# Sequence changes in a minibinder against a putative 3-methyladenine DNA glycosylase

The target was a putative 3-methyladenine DNA glycosylase.

Target sequence: MKLDYEFFQRDAVSVAKDLIGKLLVRNLNGEELICRIVDTEAYCGPEDKGCHAYQNKRTNRTEVMYKSGGYVYVYLIYGLHYCFNVVVSKQDRPEAVFIRAGEPISGLKTMRDNRNIKSNKKTELTNGPGKLSQAMAIDKSLNGQDLVASKEIYLRHACDSQSYQIIPAKRVNIDYAEEYTDKLWRFYIRDNPFVSIN

Starting binder sequence: MKEAEEVLKEAEEKEVNGQPALVGFNEKTKRLYVYFLEDDDIAVLDYNGKKLKFDPGEGFEVLDEEDIEKLVKELEKVYKEFKKRKKQ

Co-folded model of the target and the binder:
């Protein structure tokens, strides 16, 4: 079943953990592209030196983060790839969860076409944040969408009851965040081949 | 950031990775600055006399090595173009 507002209106660390094993669904031209979320990072608002909203920085880019939980936050980094985030927490508390990688469940042929890569390895489809967004056809046109109301993109519970061993880790490549580099605010599924960087 | 603002005041608008950006180079510090106009994002690269090295700077975004390699390759094309104009 689709995740509701109550799910997203919690702190980023709790949501980042609980999103592990959930499904990311992208409706594209009448087809459902589906990935299991295997790798997430929490960005914890104005106190977090790794967060776009550190010290309540509020720009056109970060404005969406100030909504109550349940909205898409997507931005293009360096013209290179889109980063897909979920806005969480309460209105005016700018927290987000970054989705770093997924395991393809449905729509793999379309994902491969979207990726336009030579490799036949399934992991190369979605084992990184830019790869995941490209495979799922996620771009800035989705930014600001309501994940509870949208038919184009949403998150839902998996159909199986699989239990996952979740590993907490440091967030990737945020050395500029000083003491916040040591926070264990990344979560990933142990031994999953689609996890990006350990 | 003050250096970036100074360099970018006289920068030229170019297309980088298909996106409109302001590109400037500081000859004193040997730094290439690329400001992505639509995303309010800035890339900084240090030039060591041979190659550009990406300096991730500020931002909560995390790039793996593959992403960094792709970015550097694209920006080396931009730098070579800048270098040709300085010779003329």
């Amino acid at each position: 079943m689709k995740l509701d507002y109550e799910f997203f209106q919690r702190d980023a660390v709790s949501v980042a953990k609980d999103l592990i094993g959930k499904l990311l669904v992208r409706n594209l031209n009448g087809e459902e592209l589906i990935c299991r979320i295997v790798d997430t990072e929490a960005y914890c608002g104005p106190e977090d030196k790794g967060c776009h909203a550190y010290q309540n920085k509020r720009t056109n880019r970060t404005e969406v983060m100030y909504k109550s939980g349940g909205y898409v936050y997507v931005y293009l980094i360096y013209g290179l790839h889109y980063c897909f985030n979920v806005v969480v927490s309460k209105q005016d508390r700018p927290e987000a969860v970054f989705i770093r990688a997924g395991e393809p469940i449905s729509g793999l042929k379309t994902m491969r076409d979207n990726r336009n890569i030579k490799s036949n390895k399934k992991t190369e489809l979605t084992n990184g944040p830019g790869k995941l967004s490209q495979a799922m056809a996620i771009d800035k046109s989705l930014n600001g969408q309501d994940l509870v109301a949208s038919k184009e993109i949403y998150l839902r519970h998996a159909c199986d009851s699989q239990s996952y061993q979740i590993i907490p880790a440091k967030r990737v490549n945020i050395d500029y965040a000083e003491e916040y580099t040591d926070k264990l605010w990344r979560f990933y599924i142990r031994d999953n081949p689609f996890v990006s960087i350990n | 950031m003050k250096e970036a603002e100074e360099v970018l005041k006289e920068a030229e608008e170019k297309e980088v990775n298909g996106q409109p950006a302001l590109v400037g180079f500081n000859e004193k510090t040997k730094r290439l600055y690329v400001y992505f106009l639509e995303d309010d994002d800035i890339a900084v690269l240090d030039y060591n006399g041979k190659k550009l090295k990406f300096d991730p700077g500020e931002g909560f975004e995390v790039l793996d090595e593959e992403d960094i390699e792709k970015l550097v390759k694209e920006l080396e094309k931009v730098y070579k173009e800048f270098k040709k104009r300085k010779k003329q």

All structures and outcomes described here were computed, not measured.

## Round 1: p.Glu38Arg

Carrying p.Glu38Arg, the binder was predicted to attach less firmly than the starting design, which remained the template (the best design so far). Binder Glu38, in a loop, had grazed target Lys140, while the arginine variant could not be placed reliably. Repulsion between two positive side chains was a plausible cause.

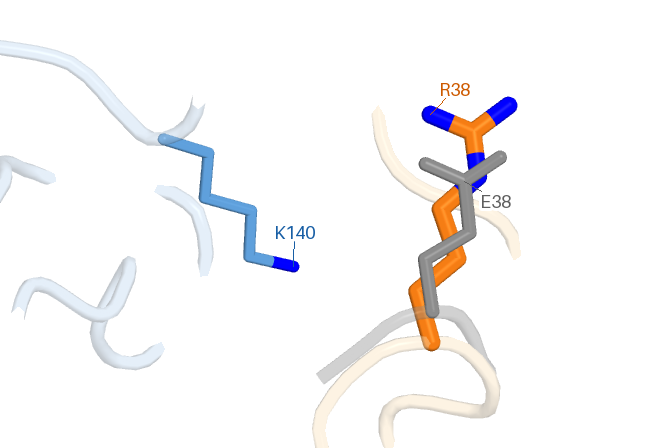
The p.Glu38Arg change near target Lys140, with the old side chain gray, the new one orange and target residues blue. Here and below, any dashes link polar atoms that lie close in one sampled model; the text goes by what most predictions agree on, which may be fewer bonds.

## Round 2: p.Glu58Ser

Following p.Glu58Ser, modelled binding was about as strong as before, and the template was kept. Binder loop residue Glu58 had only brushed target Tyr176, and serine lay just as lightly against target Tyr78 and Tyr176. Such marginal contacts suggested that little depended on this side chain.

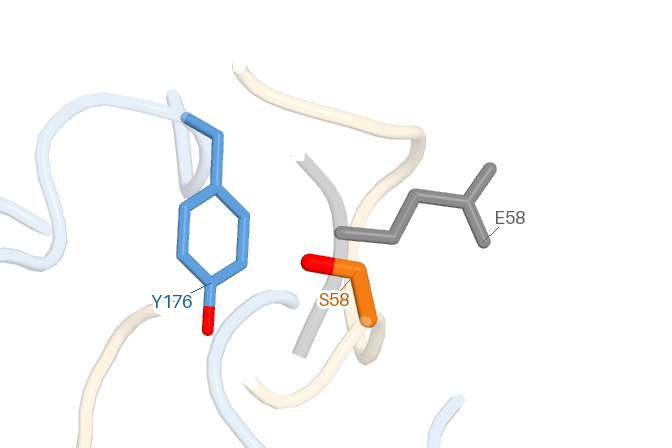
The p.Glu58Ser change beside target Tyr176.

## Round 3: p.Leu63Lys/p.Glu66Ile

Relative to the template, p.Leu63Lys/p.Glu66Ile greatly weakened the predicted association and was dropped. Binder loop residue Leu63 had packed against target Tyr78 and His81, its backbone hydrogen-bonded to target Asn173. Glu66, in the binder's second helix, had no stable contact. The variant had no dependable placement. Burying a charge at position 63 may have been costly, but the two changes were not separated.

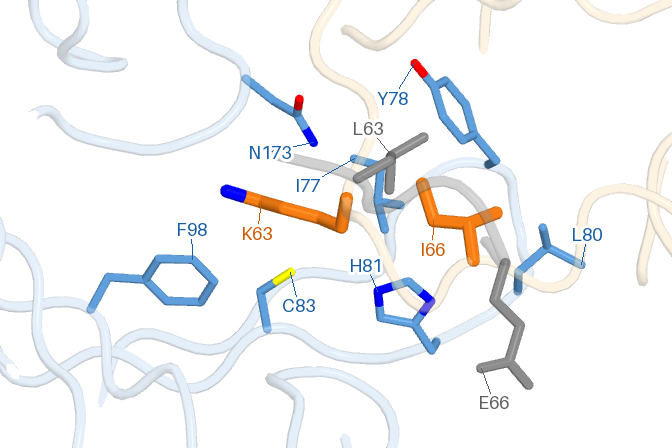
The p.Leu63Lys/p.Glu66Ile changes, with target residues including Tyr78, His81 and Asn173.

## Round 4: p.Glu61Asn

With p.Glu61Asn, computed binding came out about equal to that of the template, which was retained. Binder loop residue Glu61 had hydrogen-bonded to target Tyr75 and rested against Tyr75, Ile77 and Phe98. Asparagine instead met target Ile174 and Tyr176, hydrogen-bonding to the latter. One polar arrangement apparently substituted for another.

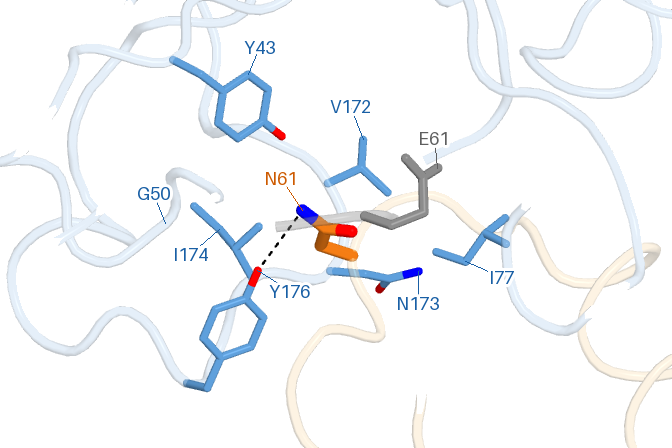
The p.Glu61Asn change, with target residues including Ile77, Ile174 and Tyr176.

## Round 5: p.Glu61Phe

Applied to the template, p.Glu61Phe strongly disfavored predicted binding and was discarded. No reliable bound arrangement emerged. Despite its aromatic neighbors on the target, binder position 61 seemed to need a polar group or less bulk: phenylalanine could make neither of the side-chain hydrogen bonds seen with glutamate and asparagine.

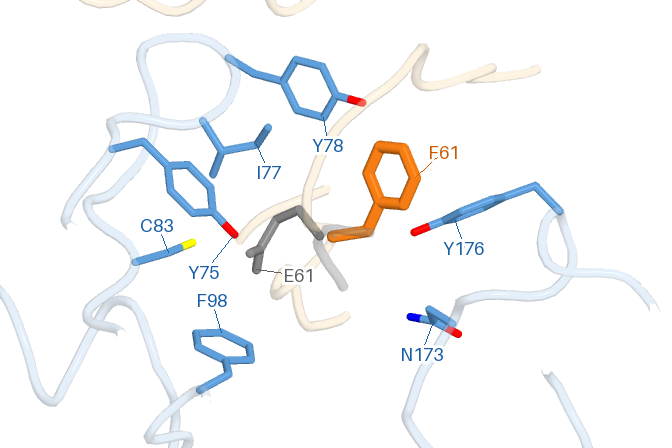
The p.Glu61Phe variant laid onto the earlier design's pose, with target residues including Tyr75, Ile77 and Phe98.

## Round 6: p.Phe60Tyr/p.Leu71Phe

Carrying p.Phe60Tyr/p.Leu71Phe, the binder was expected to attach about as firmly, so the template stood. Binder loop residue Phe60 had packed against target Tyr43, Cys51, His52 and Tyr75, whereas tyrosine, in a shifted pose, only skimmed target Asn173. In the binder's second helix, Phe71 kept leucine's contact with target Tyr78 and added Leu80. Gains and losses across the interface appeared to cancel.

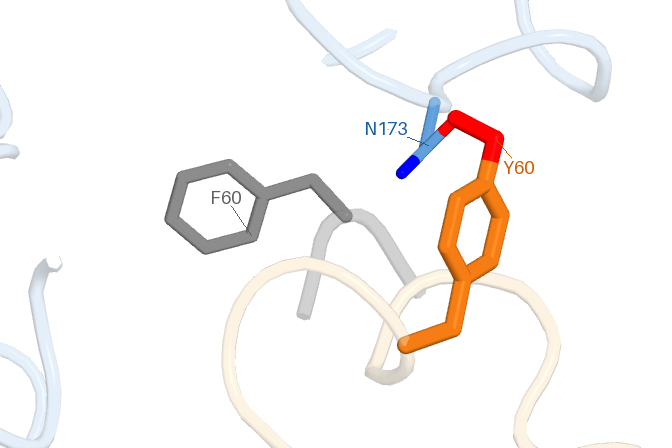
The p.Phe60Tyr change near target Asn173, with the old binder laid onto the new pose.

## Round 7: p.Phe60Arg/p.Val62Ser

Relative to the template, p.Phe60Arg/p.Val62Ser strengthened the predicted association, and both loop changes were carried forward. Binder Arg60 traded phenylalanine's packing partners for target Tyr78 and kept the backbone hydrogen bond to target Tyr176. Binder Val62 had packed against target Val172 and Asn173, while serine merely grazed target Phe98 and Arg100. These contacts did not explain the gain, and neither change could be credited alone.

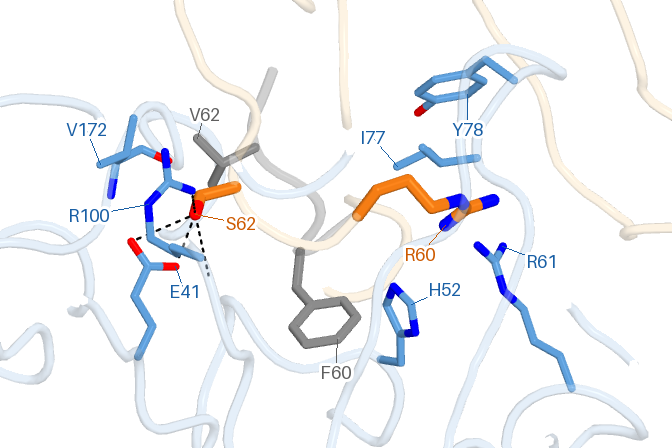
The p.Phe60Arg/p.Val62Ser changes, with target residues including His52, Tyr78, Arg100 and Val172.

## Round 8: p.Glu65Leu

Following p.Glu65Leu, the binder was modelled to bind more weakly, and glutamate was kept. Neither side chain at this position in the second helix engaged the target consistently, so the contacts left the loss unexplained.

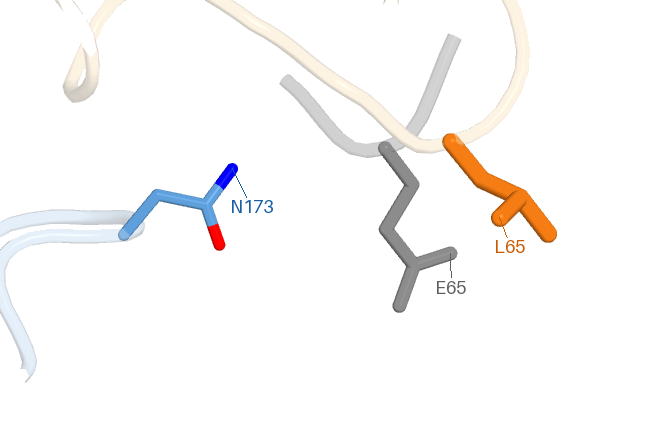
The p.Glu65Leu change, shown with target Asn173.

## Round 9: p.Arg60Tyr

With p.Arg60Tyr, predicted binding came out about level with the template, which kept arginine. Binder Arg60 had engaged target Tyr78 and Tyr176. Tyrosine instead packed against target Asn173, made a backbone hydrogen bond to it and hydrogen-bonded to target Asp175. A positive charge therefore seemed dispensable at this loop position.

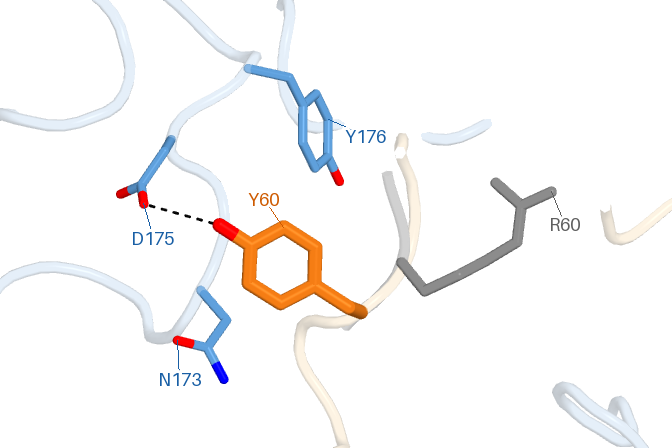
The p.Arg60Tyr change near target Asn173, Asp175 and Tyr176, with the old binder laid onto the new pose.

## Round 10: p.Glu38Asp

Applied to the template, p.Glu38Asp was roughly neutral for computed binding and was not adopted. Both acids made only glancing contact with target Lys140, and binder Arg60 gained a salt bridge to target Asp175. Together with round 1, this suggested that charge mattered more than exact length at binder position 38.

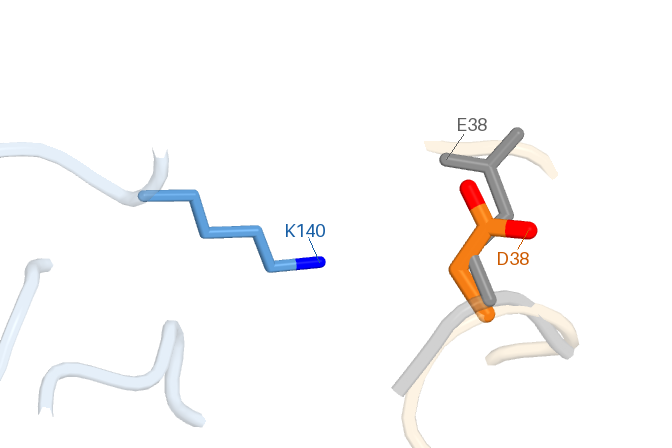
The p.Glu38Asp change beside target Lys140.

## Round 11: p.Asp39Glu

Carrying p.Asp39Glu, the binder was predicted to attach more firmly and became the template. Binder loop residue Asp39 had packed against target Leu76 and formed a salt bridge with target Lys140. Glutamate kept the packing and showed a backbone hydrogen bond to target Arg61 in place of the bridge. Its extra methylene may have let the loop settle more favorably while preserving the negative charge.

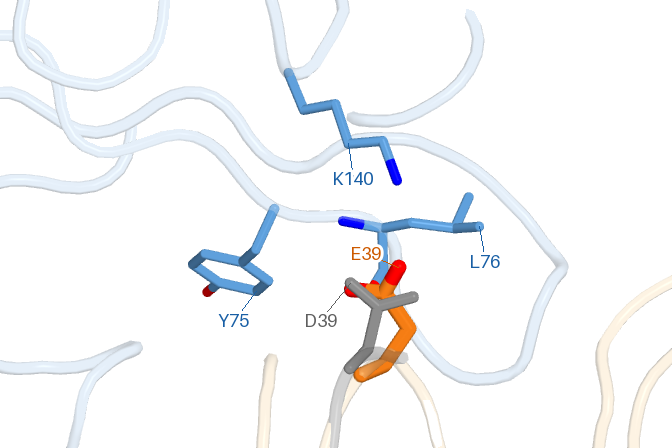
The p.Asp39Glu change with target Tyr75, Leu76 and Lys140.

## Round 12: p.Leu63Asn

Following p.Leu63Asn, modelled binding was far weaker, and leucine stayed. Binder Asn63 preserved the backbone hydrogen bond to target Asn173 but lost the packing against target Tyr78. As with the lysine in round 3, a polar side chain seemed a poor substitute for a hydrophobic one against this ring.

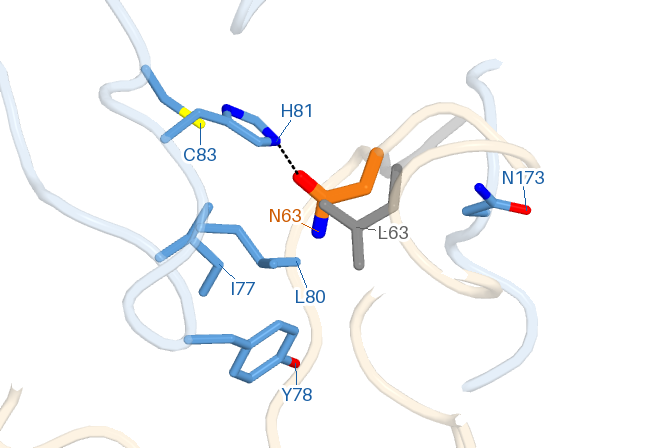
The p.Leu63Asn change, with target residues including Ile77, Tyr78, Leu80 and Asn173.

## Round 13: p.Glu61Ile

Relative to the template, p.Glu61Ile sharply weakened the predicted association and was rejected. Binder Glu61 by then lay only lightly against target His52 and Tyr75. Isoleucine packed against target Asn173 instead, and binder Asp64 lost its salt bridge to target Arg100. Like phenylalanine, this nonpolar residue may have unsettled the loop.

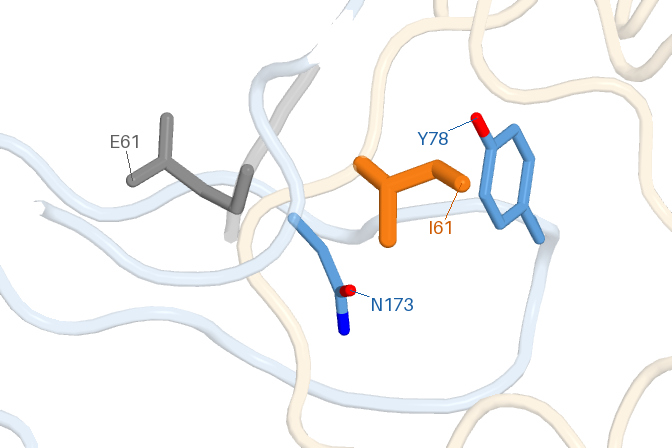
The p.Glu61Ile change near target Tyr78 and Asn173, with the old binder laid onto the new pose.

## Round 14: p.Asn17Tyr/p.Glu61Ile

With p.Asn17Tyr/p.Glu61Ile, computed binding came out far weaker than for the template, which was unchanged. Binder loop residue Asn17 had hydrogen-bonded to the backbone of target Tyr78 and rested on target Gly79. The variant's position on the target was uncertain. Because p.Glu61Ile alone had been very damaging, the effect of the tyrosine could not be judged, beyond its failure to compensate.

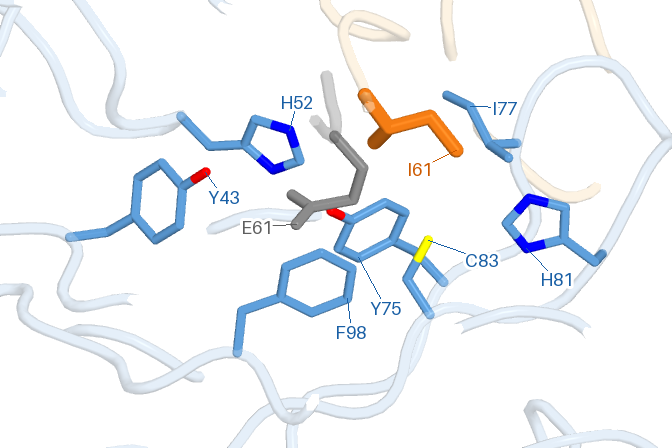
The p.Glu61Ile change, with target residues including His52, Tyr75 and Ile77.

## Round 15: p.Phe54Leu

Applied to the template, p.Phe54Leu disfavored predicted binding and was set aside. Phe54, on the binder's fifth strand, had contacted both target Tyr78 and Tyr176, while leucine reached only Tyr78. Binder Glu61 and Ser62 gained hydrogen bonds, but salt bridges to target Arg100 and Lys131 disappeared. The larger ring probably spanned the two tyrosines better.

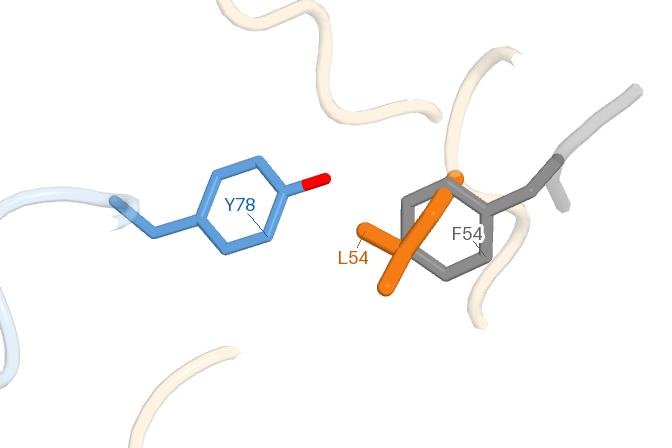
The p.Phe54Leu change near target Tyr78, with the old binder laid onto the new pose.

## Round 16: p.Asp67Gln

Carrying p.Asp67Gln, the binder was expected to attach much less firmly, so aspartate was retained. Asp67, in the binder's second helix, had packed against target His81. Glutamine hydrogen-bonded to that histidine, yet the salt bridges from binder Asp64 to target Arg100 and from binder Glu66 to target Lys131 were lost. The longer, neutral side chain may have displaced this acidic stretch.

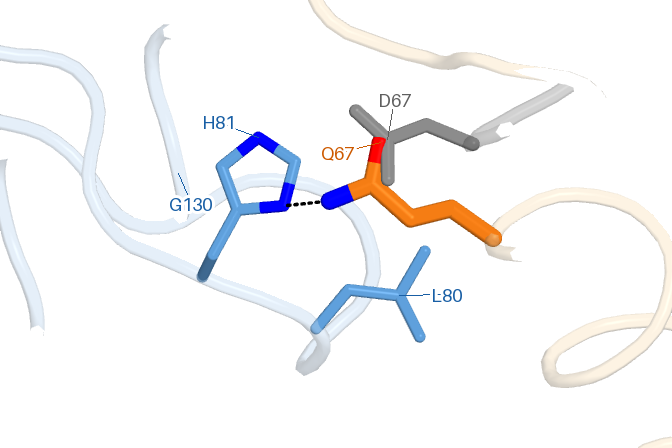
The p.Asp67Gln change with target Leu80, His81 and Gly130.

## Round 17: p.Asp64Ser

Following p.Asp64Ser, the binder was modelled to bind more weakly, and the template was kept. Binder loop residue Asp64 had formed a salt bridge with target Arg100 and touched target Asn198. Serine held no lasting contact, and the bridge to target Lys131 also vanished. New contacts from binder Glu58 and Glu61 apparently did not offset the lost charge pairs.

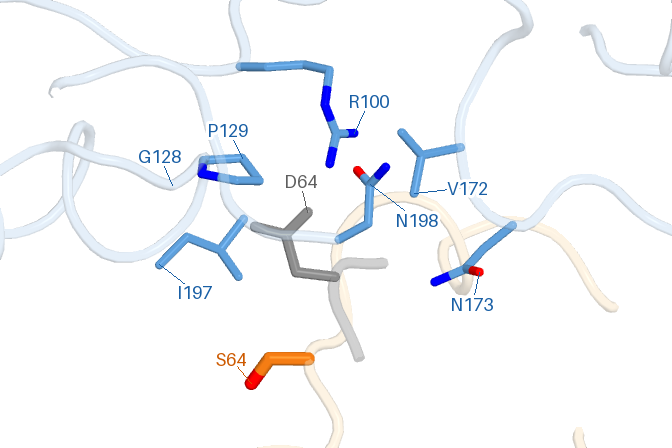
The p.Asp64Ser change, with target residues including Arg100, Pro129 and Asn198.

## Round 18: p.Tyr79Phe

Relative to the template, p.Tyr79Phe strengthened the predicted association and was adopted. Neither ring, in the binder's second helix, made persistent contact with the target. Elsewhere, binder Ile42 gained a backbone hydrogen bond to target Tyr78, while binder Glu61 and Ser62 packed against target His52 and Asn173, respectively. Removing the hydroxyl presumably acted indirectly, perhaps through the binder's own packing.

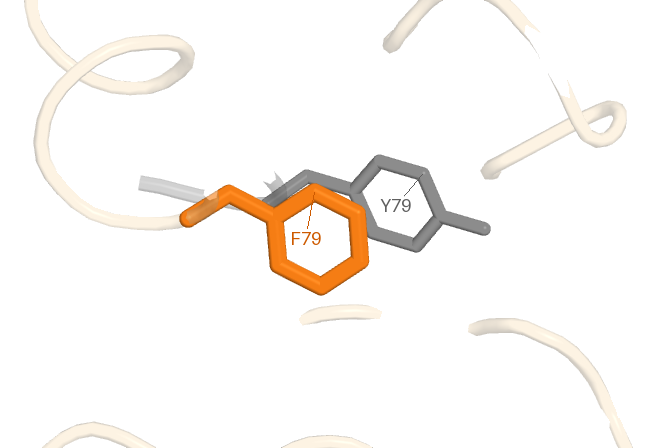
The p.Tyr79Phe change, with no target residue close enough to be drawn.

## The best design and what the predictions favored

The best design carried p.Asp39Glu/p.Phe60Arg/p.Val62Ser/p.Tyr79Phe. Its predicted binding was far stronger than that of the starting design, and its interface was modelled with confidence.

Final binder sequence: MKEAEEVLKEAEEKEVNGQPALVGFNEKTKRLYVYFLEEDDIAVLDYNGKKLKFDPGEGRESLDEEDIEKLVKELEKVFKEFKKRKKQ

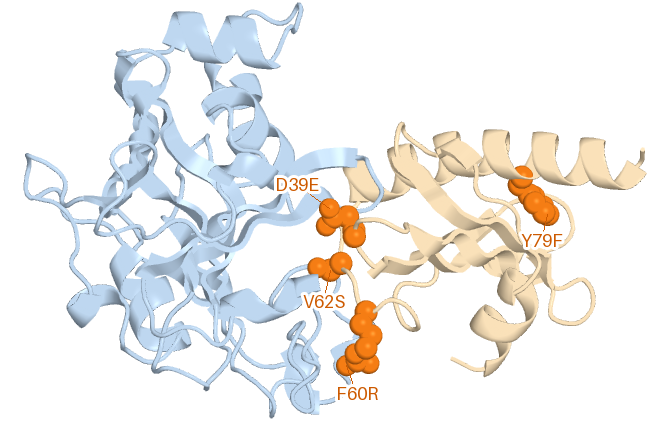
The whole final complex, with the target pale blue, the binder pale orange and side chains that differ from the start as orange spheres.

The predictions favored a hydrophobic cluster around target Tyr78, supplied by binder Phe36, Ala43, Phe54, Leu63 and Leu71. Single changes supported an aromatic ring at position 54 and a nonpolar side chain at 63. In the intervening binder loop, position 60 accepted arginine or tyrosine, and position 61 preferred polar glutamate or asparagine.

Around this cluster, the models favored acids facing the target's basic residues. In the final complex, binder Glu39 paired with target Lys140, binder Asp41 and Glu61 with target Arg61, binder Asp64 with target Arg100, and binder Glu66 with target Lys131. Binder Asp67 was preferred beside target His81, as was binder Phe79 away from the interface.

The predictions argued against reversing the binder's charge at position 38, removing the acids at 64, 65 or 67, shrinking the ring at 54 to leucine, or placing a hydrophobic residue at 61 or a polar one at 63.